Mutating a nanobody against a DUF4174 domain-containing protein

The target, a DUF4174 domain-containing protein from an Armatimonadota bacterium: MDLIKPGSSVPAFTLPDAQTGRRIEYGSFLRKRRIIILLLNDAGREWFAGATKQAREFAERDLTVLAIARSAEKPGNLPAGFHLLLDENSVVAERLGGTPAFYLIGKDTGIKSASRTFPTPAELFRTIDSMPMRAQEARERGE

The starting nanobody, numbered sequentially along its chain: DVQLQASGGGSVQAGGSLRLSCVASQNNLEDYFMGWYRQVPGSQRERVALIIKEYPHYAGSVEGRFTISRDNAKNSIYLQMNNLKPEDSAVYYCRAWGGGNYWGQGTQVTVSS

In silico complex, binder last:
């Protein structure tokens, strides 16, 4: 299976949140947040755990992280903007090109990058900080 | 280990109701994801309902007709099945996972037209 290409859109999905039990609708974040979608293998799980330790830096960039797994241990408390979602039958994962995957979705709702590997947080932040909407955010906040 | 015992299956005419029960051997049921699955011979088990904390989730084919619930004091989950259809006929299993992976024994549900 191939990853969905940059410039395209991610199809809609709704999955149970493993922490809260609530349904998480992908579409509720569009145009409001930058979205990271992870289809988790072991490296992805390590990336996700590390990312939660940098939650402030993610929040500064309006990032929401949607980590999708076929199965999971029950998570402890996750920081705001970090969600672990259960996709037991791999329906969403198959639609999104199969595990593992990393997607970055811009505030314009388009896929900005897609990869079978997980970029370092520094690489991710440099990518986001170069985006046109990031400069607009700085002007609006008086930065 | 968690041991799960499912009960409440039986035969009923289409349109009828049944209530399945699943009792866990341990009183830490809240430490697991809990759900109901069903299997028709020759097919894989399919998830019918899942409950995480107080929030239920259902397969589309049963939404509006089935209700999953949990009673932590009794270490039990339940499946209320209303407006039953012949295609609901299956062996029903309860499952606990997220800190292990445990299955109950099946209970047969048969819906005649």
């Amino acid at each position: 299976m191939d990853l969905i290409k940059p410039g395209s859109s991610v199809p809609a999905f709704t999955l149970p949140d493993a922490q809260t039990g609530r349904r998480i609708e992908y579409g509720s974040f569009l145009r409001k947040r930058r979205i990271i979608i992870l289809l988790l293998n072991d490296a992805g799980r390590e990336w996700f755990a590390g990312a939660t330790k940098q939650a402030r830096e993610f929040a500064e960039r309006d990032l929401t992280v949607l980590a999708i797994a076929r199965s999971a241990e029950k998570p402890g408390n996750l920081p705001a903007g970090f969600h672990l979602l259960l996709d037991e039958n791999s329906v969403v994962a198959e639609r999104l090109g199969g595990t593992p995957a990393f997607y970055l979705i811009g505030k314009d709702t388009g896929i900005k990058s897609a990869s079978r590997t997980f970029p370092t947080p520094a690489e991710l932040f440099r990518t986001i900080d170069s985006m046109p909407m990031r400069a607009q955010e700085a002007r609006e906040r008086g930065e | 280990d968690v041991q799960l015992q499912a009960s409440g299956g039986g035969s009923v005419q289409a349109g009828g109701s049944l209530r399945l029960s699943c009792v866990a051997s341990q009183n830490n049921l809240e430490d697991y994801f809990m759900g109901w699955y069903r299997q028709v011979p020759g097919s894989q088990r399919e998830r019918v309902a899942l409950i995480i904390k107080e929030y239920p989730h259902y397969a589309g084919s049963v939404e509006g007709r089935f209700t999953i619930s949990r009673d932590n004091a009794k270490n039990s989950i339940y499946l209320q099945m209303n407006n039953l259809k012949p295609e609901d006929s299956a062996v029903y299993y309860c499952r606990a996972w997220g800190g292990g992976n445990y299955w109950g024994q099946g209970t047969q549900v048969t819906v005649s037209s």

All structures and binding outcomes here are computer predictions, not measurements.

1. Relative to the starting sequence, Y32W with Y55D is predicted to make the nanobody a far poorer binder. Its Y32, in CDR1, only grazes target K74, whereas Y55, in CDR2, lies against target G21 and R22 and hydrogen-bonds to R22. The candidate has no reliable bound structure, but aspartate may be too small to replace the ring, even with a charge that suits arginine.

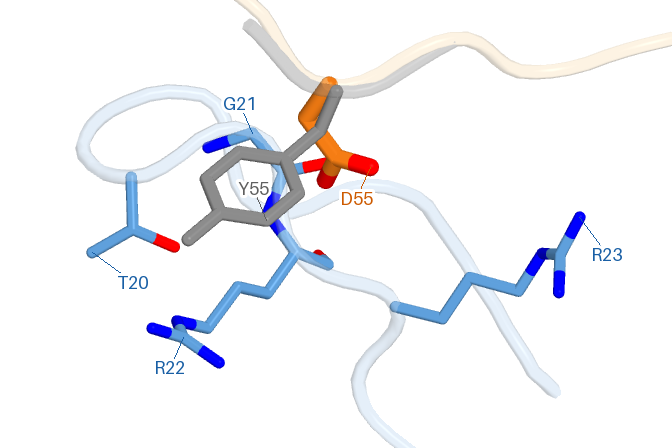
Y55D is overlaid on the parent pose near target T20, G21, R22 and R23, with the old side chain gray, the new one orange and target residues blue. The close-ups each come from a single predicted structure, whose polar contacts are dashed; only those that persist from model to model count as bonds in the text.

2. With L50F and G98W in place, the nanobody is expected to bind far worse. In the parent sequence, L50 of CDR2 brushes target P16, and G98 of CDR3 shares a backbone-to-backbone hydrogen bond with target K74. The candidate cannot be placed with confidence. Either new ring could crowd the interface.

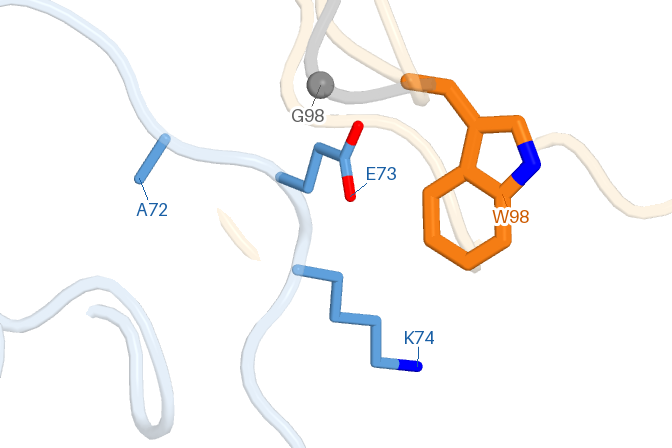
G98W is shown beside target A72, E73 and K74.

3. The candidate carrying L50R and Y55P shows a large loss in computed affinity. Proline removes the ring that rests on target G21 and R22 and restricts the CDR2 backbone, while arginine brings a charge near target P16. No dependable complex emerges to separate these effects, and the starting sequence remains the parent.

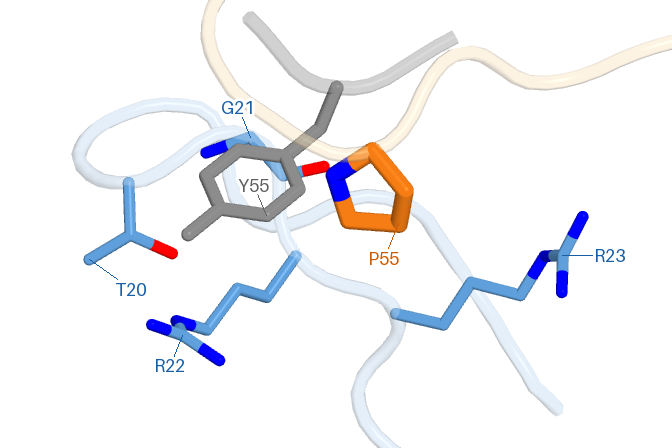
Y55P is overlaid on the parent pose near target T20 through R23.

4. Against the parent sequence, E54S with W97F is predicted to win on binding. Binder position 54, in CDR2, makes no lasting contact as glutamate or serine, and position 97, in CDR3, only skims target E88 with either ring. The contacts do not explain the gain. Both mutations are carried forward.

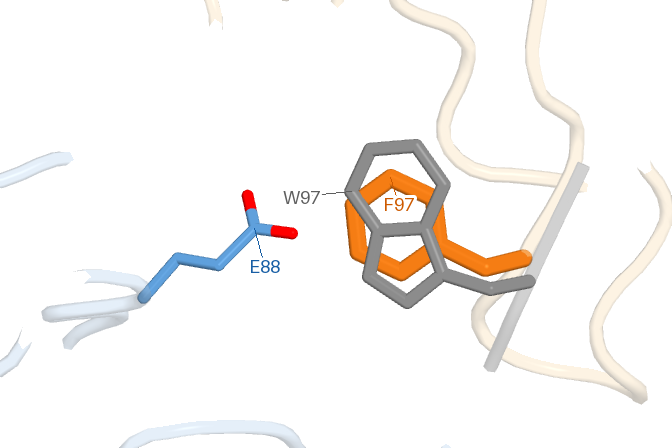
W97F is shown beside target E88.

5. With E30S and G98N, modelled affinity rises above that of the parent sequence. Binder E30 and G98 both hydrogen-bond to target K74 through their backbones. Afterward, S30 has no stable contact, but N98 and the backbone of binder D31 bond to that lysine. The backbone of binder R47 also gains a hydrogen bond to target N89, and binder E63 recovers the starting design's salt bridge with target R23. This wider polar network may explain the gain, though neither mutation can be credited alone. Both join the parent sequence.

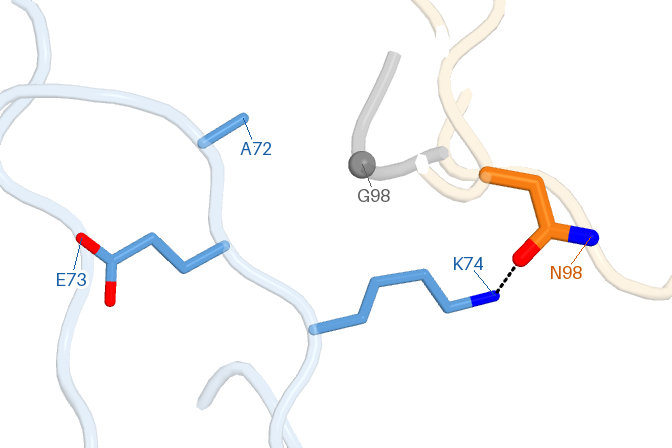
G98N is shown beside target A72, E73 and K74.

6. The model suggests that F33A with H57R leaves affinity far lower than before. Binder F33, in CDR1, nestles against target A18, K74 and L86. Binder H57, in CDR2, contacts target P16 and R23 and hydrogen-bonds to the G21 backbone. The new binding geometry is uncertain, but alanine would remove much nonpolar surface, and arginine might repel target R23.

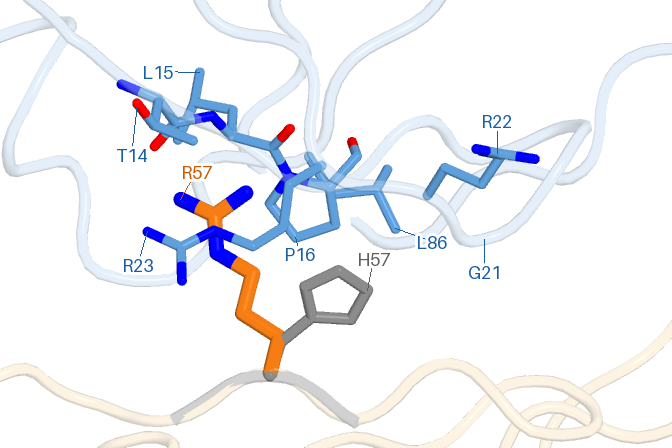
H57R is overlaid on the parent pose near target P16, G21, R22, R23 and L86.

7. Relative to the parent sequence, D31F, Y55Q and H57Y make a far poorer predicted binder. D31 reaches target K74 through its backbone, which another residue could in principle also do. Binder Y55 and H57, however, together cover target P16 and G21 through R23. Glutamine removes one ring and tyrosine enlarges the other, perhaps spoiling that fit, although there is no trustworthy structure to confirm it.

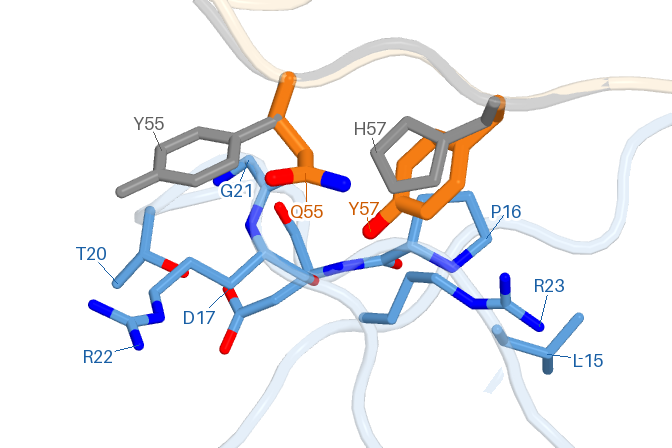
H57Y and Y55Q are overlaid on the parent pose near target P16, D17 and T20 through R23.

8. With K53G and H57Y in place, the nanobody is expected to bind far worse. Both parent residues lie in CDR2 and hydrogen-bond to the target backbone, K53 to Q19 and H57 to G21. The candidate finds no convincing placement. Such bonds depend on reach, so glycine may offer too little side chain and tyrosine too much.

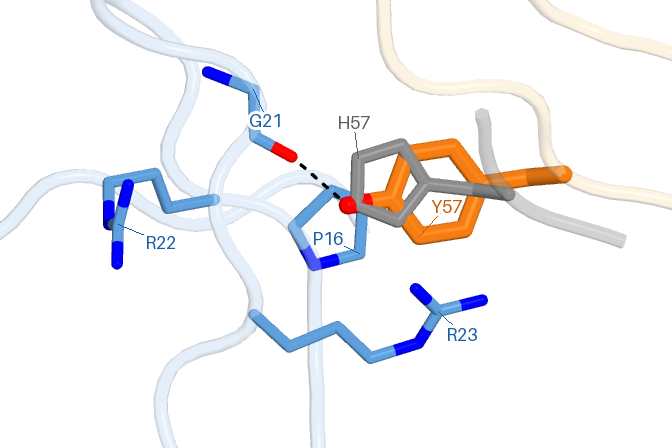
H57Y is shown beside target P16, G21, R22 and R23.

9. The candidate with K53L and F97L shows a large loss in predicted affinity. In the current parent sequence, F97 rests on the target loop of A72, E73 and K74, and K53 bonds to the backbone of target Q19. The new contacts cannot be assigned, but a leucine side chain offers neither a broad, flat face nor a hydrogen-bond donor, and either lack could matter.

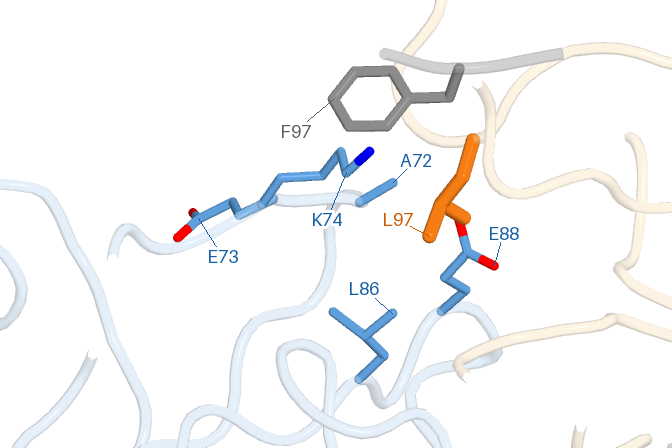
F97L is overlaid on the parent pose near target A72, E73, K74, L86 and E88.

10. Against the parent sequence, Y32E with A59Q loses heavily on computed binding. Binder Y32 has no persistent contact, and A59, in CDR2, only just reaches target N89. The candidate yields no reliable complex, and these sparse contacts do not explain so large a loss.

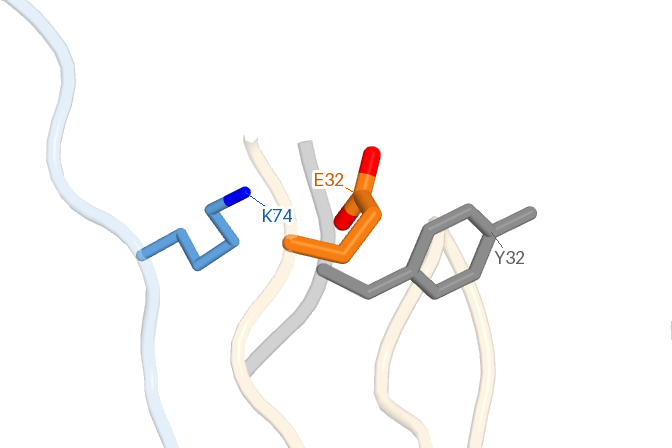
Y32E is overlaid on the parent pose near target K74.

11. With H57N and N101D, predicted affinity sinks far below that of the parent sequence. Binder N101, in CDR3, has no regular target partner, so suspicion falls on H57, though the pair is not separated and the bound geometry is unresolved. Asparagine can form hydrogen bonds, but it may fall short of target G21 and has no ring to lay against P16 and R23.

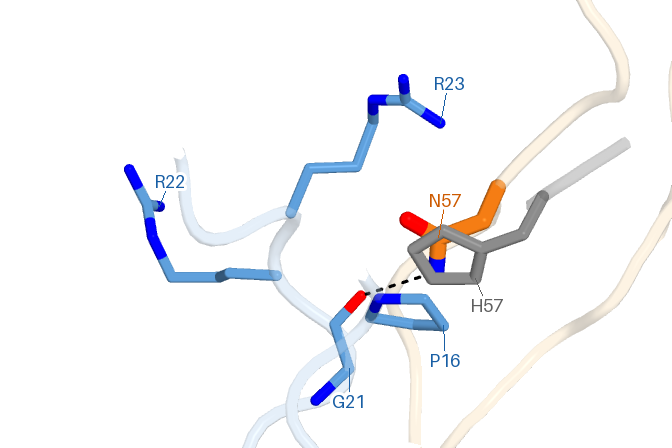
H57N is shown beside target P16, G21, R22 and R23.

12. The model suggests that D31K with I52F leaves affinity far lower than before. The backbone of binder D31 bonds to target K74, and I52, in CDR2, sits against target G21. No credible bound arrangement is found. Lysine may bring like charges together, and phenylalanine may be too bulky so near the target backbone.

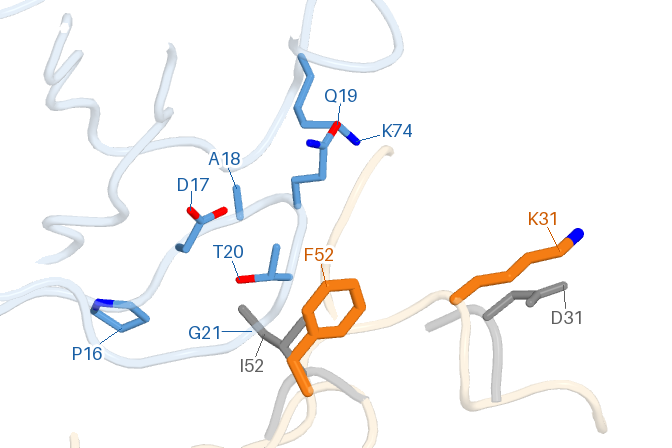
I52F and D31K are shown with target P16 through G21 and K74.

13. Relative to the parent sequence, D31W, N98G and G99V are predicted to make the nanobody a better binder. Position 31 gives up its bond to target K74, and the tryptophan finds no steady partner. The restored G98 replaces the N98 hydrogen bond to K74 with one between backbones, while V99 presses against that lysine where glycine had no lasting contact. Binder F97 stops leaning on target A72 through K74, but binder Y32 now rests on K74 and hydrogen-bonds to the backbones of target A18 and Q19. Lysine has a long hydrocarbon stem, so covering it with valine and tyrosine plausibly helps, although no single mutation is isolated. All three are carried forward.

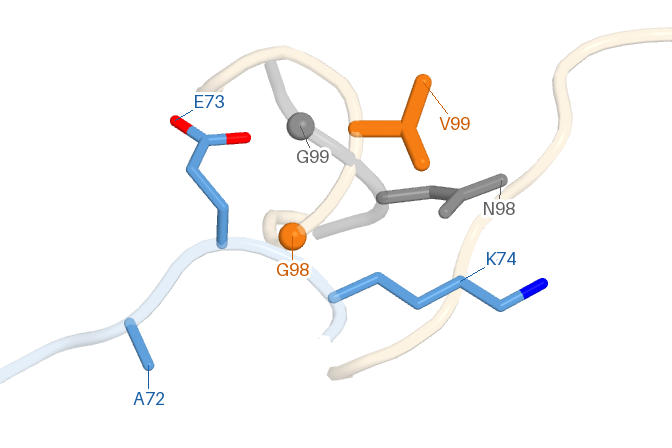
N98G and G99V are shown beside target A72, E73 and K74.

14. With F33I and V99Q in place, the nanobody is expected to bind far worse. Binder F33 fits against target A18, A72 and L86, but isoleucine only grazes A18 and L86. Glutamine likewise keeps little of valine's contact with target K74. Binder I52 gains contact with target A18, yet binder Y32 loses both hydrogen bonds and its hold on K74. Close nonpolar packing at one or both mutated sites may therefore help position Y32.

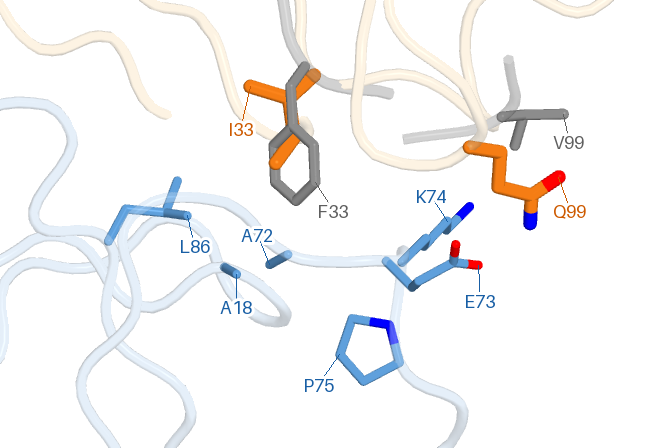
F33I and V99Q are shown with target A18, A72 through P75 and L86.

15. The candidate carrying L50K, Y55E and V99Y shows a large loss in modelled affinity. Binder L50 lightly touches target L86 and E88, Y55 engages target G21 and R22, and V99 lies on target K74. The candidate cannot be confidently positioned. Its new charges look complementary to E88 and R22, but may not repay the cost of shedding water and losing the Y55 ring. Tyrosine may also overfill the valine site.

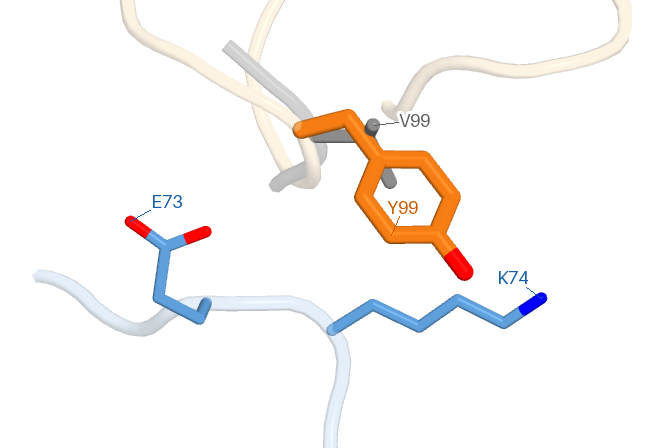
V99Y is overlaid on the parent pose near target E73 and K74.

The best design overall is candidate 13: DVQLQASGGGSVQAGGSLRLSCVASQNNLSWYFMGWYRQVPGSQRERVALIIKSYPHYAGSVEGRFTISRDNAKNSIYLQMNNLKPEDSAVYYCRAFGVGNYWGQGTQVTVSS

It differs from the start by E30S, D31W, E54S, W97F and G99V, with position 98 back at glycine. It is predicted to bind far better than the starting nanobody, and its interface is modelled with moderate confidence.

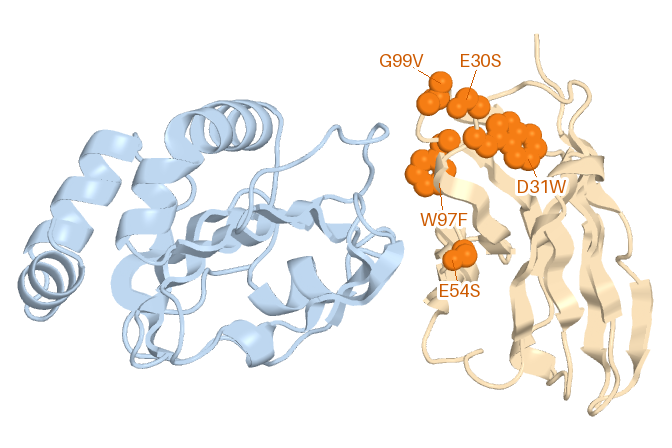
The final complex is shown with the target pale blue, the binder pale orange and the side chains that differ from the start as orange spheres.

The predictions favor a binder that engages three parts of this target. Along target P16 through R23, they favor a CDR2 with I52 for nonpolar contact, K53 to reach the target backbone, and the hydrogen-bonding rings of Y55 and H57, while framework E63 pairs with target R23. Around target A18, K74 and L86, they favor aromatic Y32 and F33 on the binder, glycine or asparagine at 98 to hydrogen-bond to K74, and a compact nonpolar valine at 99. At target E88, binder R47 and R95 supply salt bridges and Y37 a hydrogen bond, though none of these three is varied.

The predictions disfavor replacing binder Y32, F33, K53, Y55 or H57, putting a ring or a positive charge at 50, and adding large rings at 52, 98 or 99. Every candidate combines mutations, so these preferences for individual positions remain inferences.